Side-chain replacements in a minibinder against ClpS

The target was ClpS from Chloroflexota, an adaptor for the ATP-dependent Clp protease. The site lay mainly on its helices, with a neighbouring strand and loops at the edge. All structures and binding effects here were computed, and none was measured.

The target sequence: MTDPALVSPDVEQEALQRSLTEHVPRFAVILHNDDVNSMEHVVDALLKSVPTLSEQDAVQVMMDAHLEGKATVTVCPRETAEFYRDRLQSFSIGASIEAV

The starting binder, a helical protein of 86 residues: MSRSERIALEIAKEFKEILDELASKAPPVGEEAKKLYSEFSRERADVLLNSPTPAEENRRLEELNRKKLAAIREVLRKYREILAAQ

Backbone model:
């Protein structure tokens, strides 16, 4: 009862990508609050370190960390999360990763 | 720095100042404001973990950012009412 002519290549591509990424373990990149860095510095570090963040997301992540002690920056595969953590740490920003 | 980034930062700075002042002068009101804000942090975690596509994730983050801004503005309004009553 399936009609292959009704399934576009774009839909099949997206379904395949979802299947592959569902198998890959994911990690959260965590920003930790500190009282030393200015809000501007934290936002700048986020935007330079994690290119998938919008400017408004970066401000919100900074505020979340300020108010709650920490915030989830993004979720991504392990090697990418390690790279983002290291870049944030290079700006003197507290960062860690954890499996999700 | 873009104009939208500057505006977001200005709102964040004002919100922090008001929360700091509420923690000192009216702790129960300050705790209520922080509780409201923490619900958005949990919602962000859900968006990042459970969105089926990058496009849907972006859409949900934009909606969340609008809701957070509206909530922050309501806290600012309540704070001004408290000050006017003193």

Each step made replacements in the parent, the best binder up to that point, and was compared with it.

We begin with Arg44 to Val and Leu49 to Thr, in the binder's second helix. Modelled with the target, this variant seemed a far weaker binder. Arg44 had formed a salt bridge with target Asp57 and hydrogen bonds to the backbone of Thr72 and Val73, which valine's side chain cannot do. Leu49 had rested against target Val75 and Val100. The variant had no reliable placement, and the parent stayed.

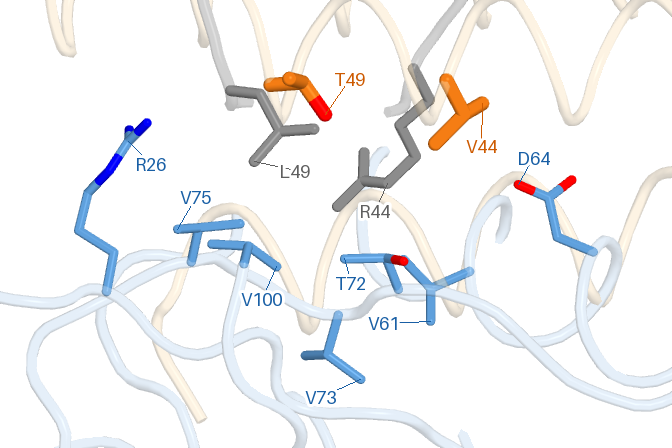
Arg44 to Val and Leu49 to Thr overlaid on the parent's pose, with old side chains gray, new ones orange, and target residues including Thr72, Val73 and Val75 blue. These views use one predicted model apiece and draw its polar contacts as dashes; the text follows the consensus of the predictions, so the two can differ.

Carrying Leu9 to Met and Ala33 to Ile, the predicted complex appeared more stable than the parent's. In the first helix, Leu9 had touched target Met39 and Val59; the flexible methionine also reached Glu40, Val43 and Met62, perhaps filling this largely greasy patch better. Position 33 had no lasting target contact either way, but its contribution could not be separated. This became the parent.

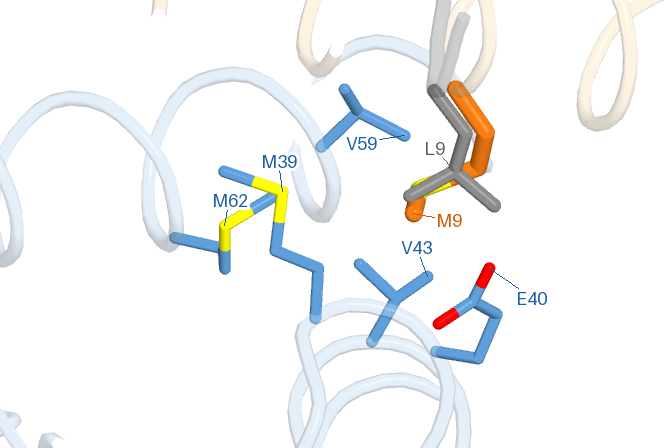
Leu9 to Met among target Met39, Glu40, Val43, Val59 and Met62.

With Leu48 to Phe and Glu57 to Lys, predicted binding suffered badly. In the second helix, the new ring lay against target Thr74 and Val75 instead of Thr72 and Val75, and its backbone hydrogen-bonded to Arg26. Binder Leu49 lost Val75, suggesting crowding. Binder position 57, in the third helix, made no consistent contact. Neither replacement was kept.

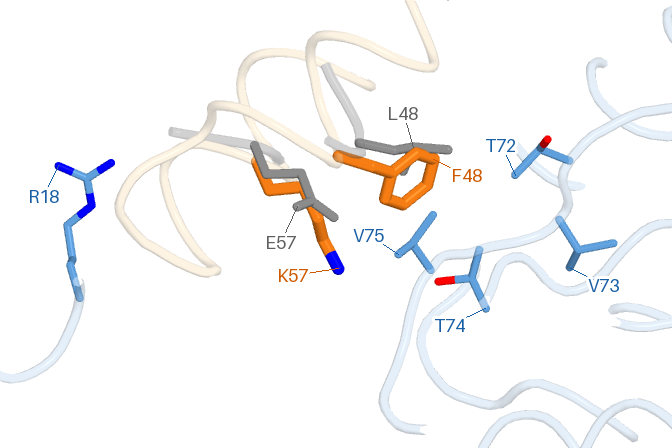
Leu48 to Phe and Glu57 to Lys, with target Arg18 and Thr72 through Val75.

As a result of Ser38 to Asn and Lys68 to Asn, much predicted affinity was lost. Ser38 had only grazed target Glu68. Binder Lys68, in the third helix, had hydrogen-bonded to target Gln60 and paired with Asp64, so a shorter, neutral side chain plausibly lacked the reach and charge. No convincing complex emerged, and both were dropped.

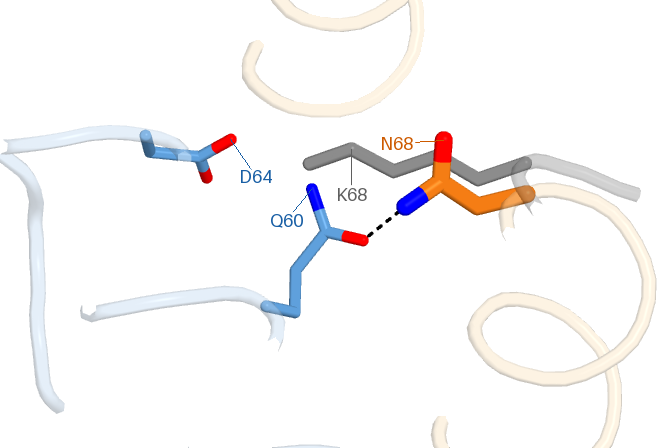
Lys68 to Asn beside target Gln60 and Asp64.

The replacements Met9 to Glu and Leu49 to Met severely compromised predicted affinity. The binder's position became uncertain. Glutamate would bring a negative charge to the greasy patch beside target Glu40, while methionine might fit Val75 and Val100 less well than leucine. The parent stood.

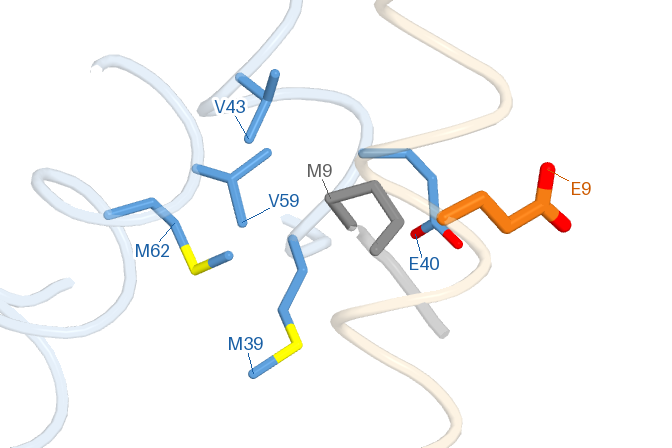
Met9 to Glu overlaid on the parent's pose, near target Met39, Glu40 and Val59.

The variant with Pro52 to Leu and Lys68 to Asp was, as modelled, a much weaker binder. Pro52, in a loop, had no regular target partner. Aspartate reversed the charge facing target Asp64, probably turning attraction into repulsion. No dependable arrangement was found, and the pair was discarded.

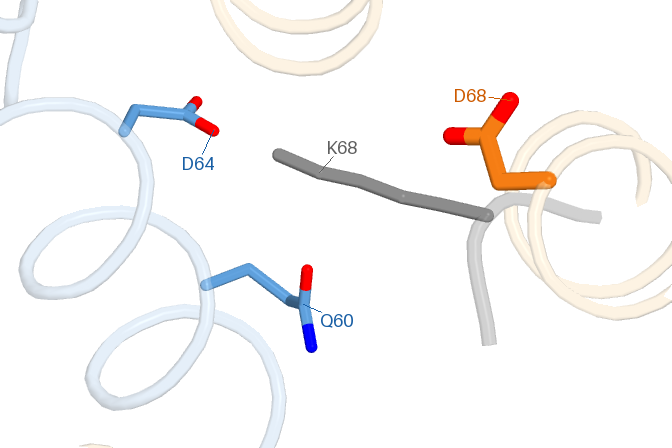
Lys68 to Asp overlaid on the parent's pose, beside target Gln60 and Asp64.

With Glu5 to Leu and Met9 to Leu, the computed complex looked more stable than the parent's. Glu5, in the first helix, had lain against target Val43 and Glu55, placing like charges together. Leucine kept both contacts without the charge, and binder Ser4 gained a hydrogen bond to Glu55. The restored Leu9 touched only Met39 and Glu40, so relief of repulsion was the likelier explanation, though untested alone. Both were carried forward.

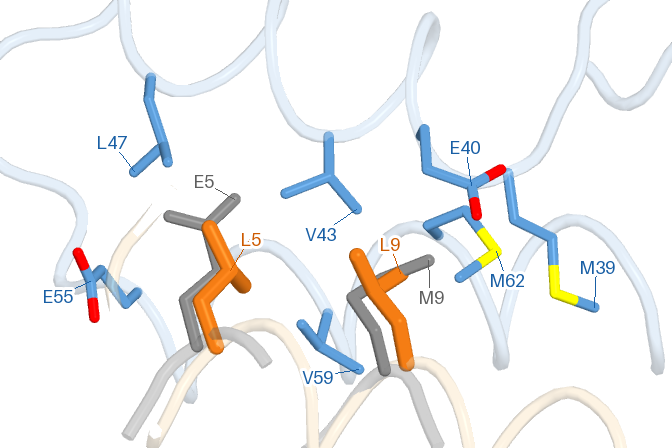
Met9 to Leu and Glu5 to Leu, with target Met39, Glu40, Val43 and Glu55.

As for Leu5 to His and Phe15 to Tyr, predicted binding fell sharply. Histidine hydrogen-bonded to target Glu55 but gave up Val43. Farther along the first helix, Phe15 had covered target Met63 and Leu67, whereas tyrosine held no contact. Added polarity apparently cost useful packing, despite new contacts from binder Lys13 and Tyr37. The parent remained.

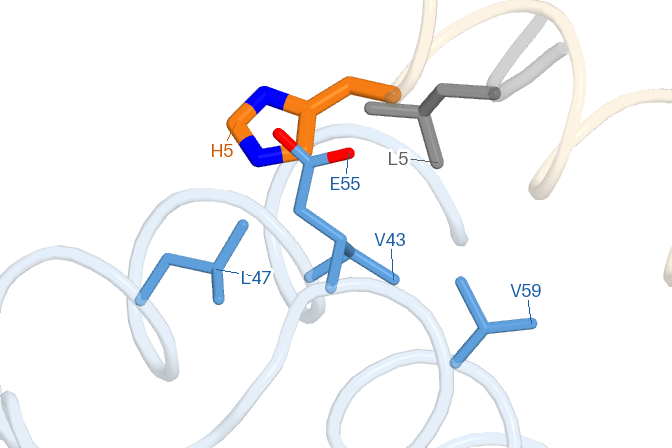
Leu5 to His near target Val43, Leu47, Glu55 and Val59.

Following Ala8 to Gly and Leu9 to His, expected affinity dropped steeply. Glycine removed the methyl group that had met target Val59 and may have loosened the helix, while histidine put a polar ring where leucine had met Met39. The binder could not be placed with confidence, and neither was retained.

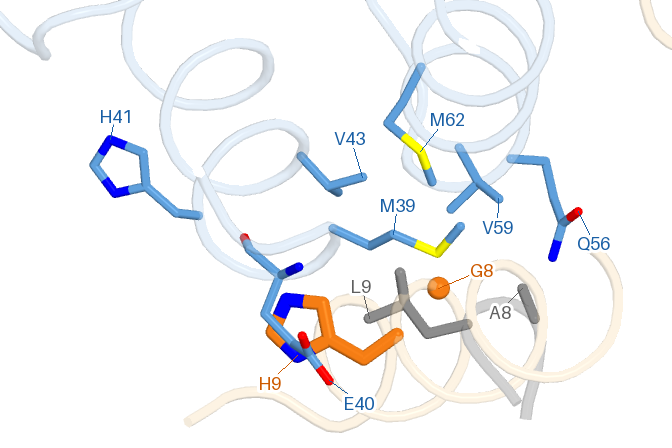
Leu9 to His and Ala8 to Gly overlaid on the parent's pose, near target Met39, Glu40 and Val59.

The replacements Ser2 to Tyr and Arg44 to Glu greatly reduced predicted affinity. Ser2, near the binder's amino terminus, had hydrogen-bonded to target Glu55. Glutamate at 44 would face target Asp57 with like charge and could not donate arginine's hydrogen bonds. The binding geometry was left unresolved, and the parent was unchanged.

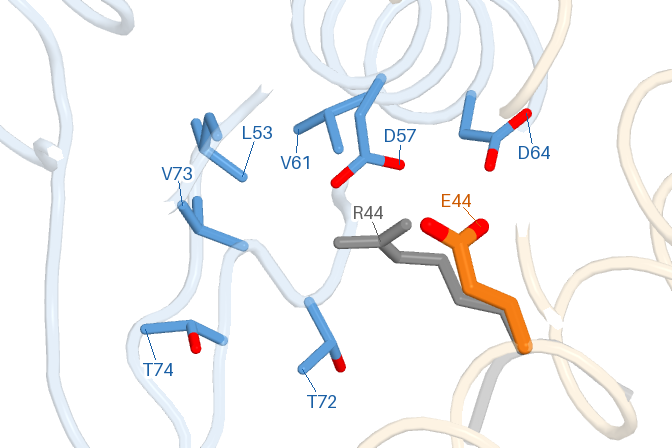
Arg44 to Glu overlaid on the parent's pose, near target Asp57, Thr72 and Val73.

Modelled with Phe15 to Tyr and Ser41 to Phe, the binder seemed far weaker. Tyrosine kept target Met63 but lost Leu67. In the second helix, Ser41's hydrogen bond to target Glu68 gave way to a ring against that acid, probably a poor exchange. New hydrogen bonds to target Glu68 and Arg18 from elsewhere apparently did not compensate. Both were set aside.

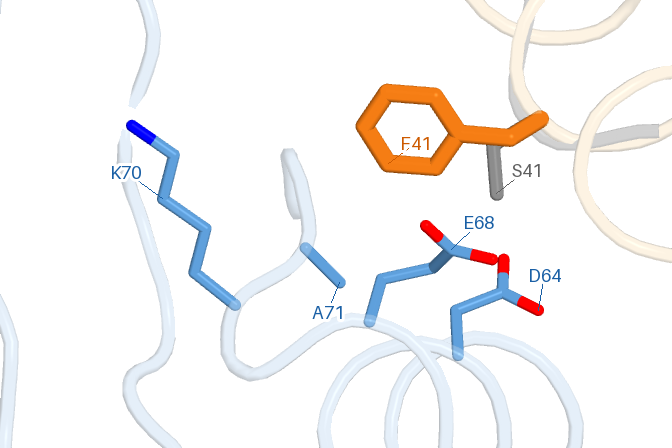
Ser41 to Phe near target Asp64, Glu68, Lys70 and Ala71.

Carrying Leu5 to Tyr and Leu9 to Pro, the predicted complex appeared much less stable than the parent's. Tyrosine lost target Val43 and Glu55, and proline merely brushed Met39, Glu40 and Val59. Proline disrupts helices, which might explain wider losses, including binder Ser2's hydrogen bond and Arg44's salt bridge. The parent stayed.

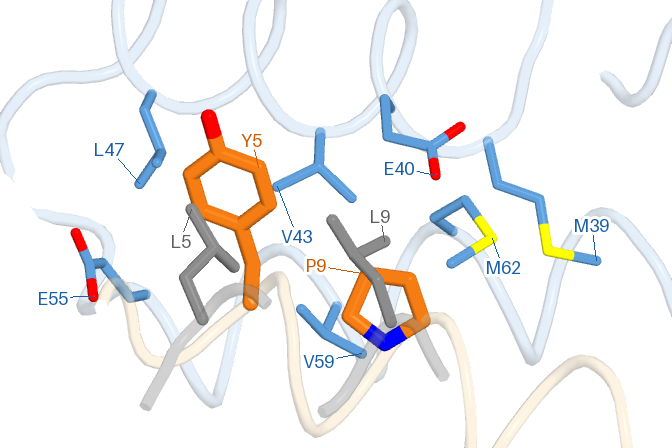
Leu9 to Pro and Leu5 to Tyr, with target Met39, Glu40, Val43 and Glu55.

In the case of Arg44 to Leu and Asn65 to Phe, computed binding suffered heavily. Asn65, in the third helix, had only skimmed target Gln56, Asp57 and Gln60. Leucine, like valine, offered neither arginine's charge nor its hydrogen bonds, and again no trustworthy complex formed. The pair was dropped.

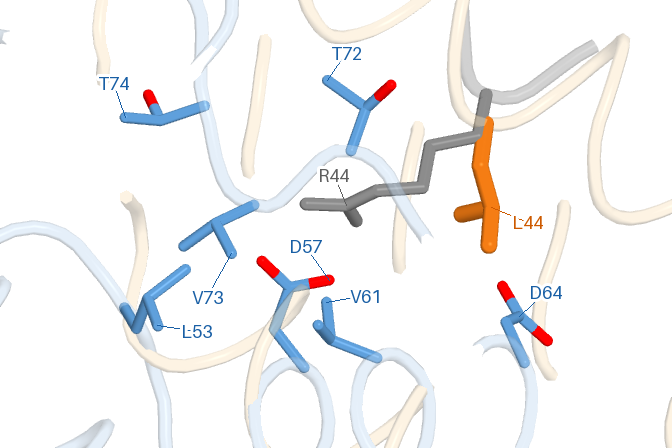
Arg44 to Leu overlaid on the parent's pose, near target Asp57, Thr72 and Val73.

As a result of Asn65 to Leu and Lys68 to Tyr, a great deal of predicted affinity was lost. Neither new side chain stayed on the target, so lysine's links to Gln60 and Asp64 disappeared. Binder Phe15, Ser41 and Arg44 also lost contacts, suggesting a shift across the interface. Neither replacement survived.

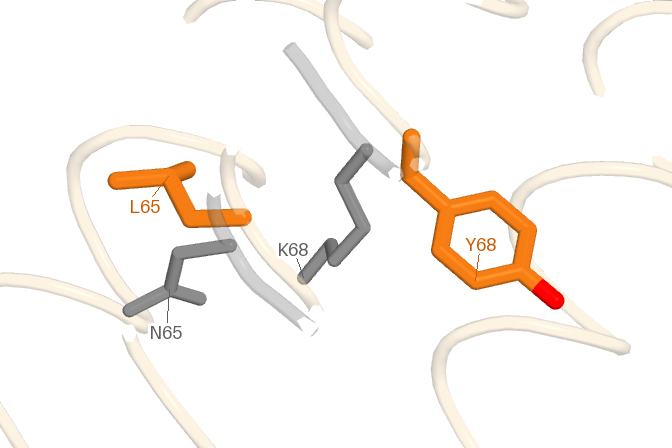
Lys68 to Tyr and Asn65 to Leu, with the parent overlaid on the variant's pose and no target residue near enough to draw.

The replacements Met1 to Arg and Leu48 to Trp strongly compromised predicted affinity. Met1 had hardly met target Glu40, and arginine found no stable partner. Tryptophan spread across target Thr72 through Val75 and took a backbone hydrogen bond to Arg26, but binder Leu49 lost Arg26 and Val75, and Arg44 lost Val73. As with phenylalanine, the ring seemed to displace its neighbours. The parent stood.

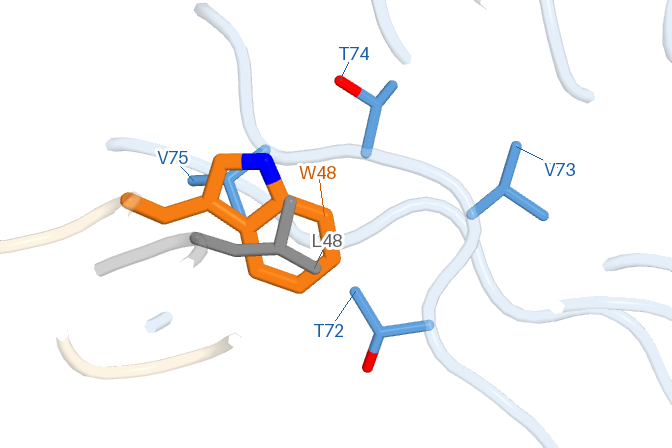
Leu48 to Trp against target Thr72, Val73, Thr74 and Val75.

The variant with Leu19 to Phe and Tyr37 to Phe, modelled with the target, seemed a stronger binder. These positions, in the first and second helices, touched target Leu67 before and after. Tyr37's original hydrogen bonds were already absent in the parent, so its hydroxyl may have been dispensable. Binder Ala12 and Lys13 gained target Met39, and Asp20 hydrogen-bonded to His66, although Leu48 lost Thr74 and Lys68 lost its hydrogen bond to Gln60. The contacts did not single out either replacement. Both were kept.

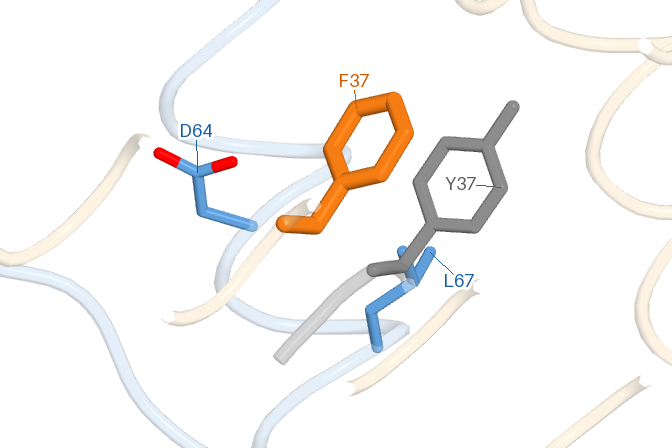
Tyr37 to Phe beside target Asp64 and Leu67.

That design was the best overall, predicted with confidence and to bind far better than the start. It differed by Glu5 to Leu, Leu19 to Phe, Ala33 to Ile and Tyr37 to Phe.

Its sequence: MSRSLRIALEIAKEFKEIFDELASKAPPVGEEIKKLFSEFSRERADVLLNSPTPAEENRRLEELNRKKLAAIREVLRKYREILAAQ

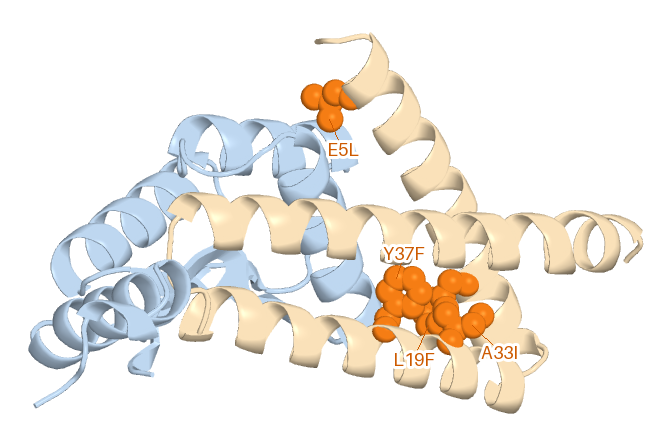
The whole final complex, with the target pale blue, the binder pale orange and side chains differing from the start as orange spheres.

So what did this target want? Replacements came in pairs, so each preference is an inference. The predictions favored nonpolar side chains on the target's helices: binder Leu5 at Val43, Ala8 at Val59, leucine or methionine at position 9 beside Met39, and phenylalanines at 15, 19 and 37 around Leu67. On the target's strand, they favored Leu48 and Leu49 against Val75.

They also favored partners for the target's acids: binder Arg44 for Asp57 and the strand backbone, Lys68 for Asp64, and serines at 2, 4 and 41 for Glu55 and Glu68. They argued against removing either of those positive charges, placing acids opposite acids, adding polar groups to the greasy contacts, putting glycine or proline in the first helix, and fitting large rings at 41 or 48.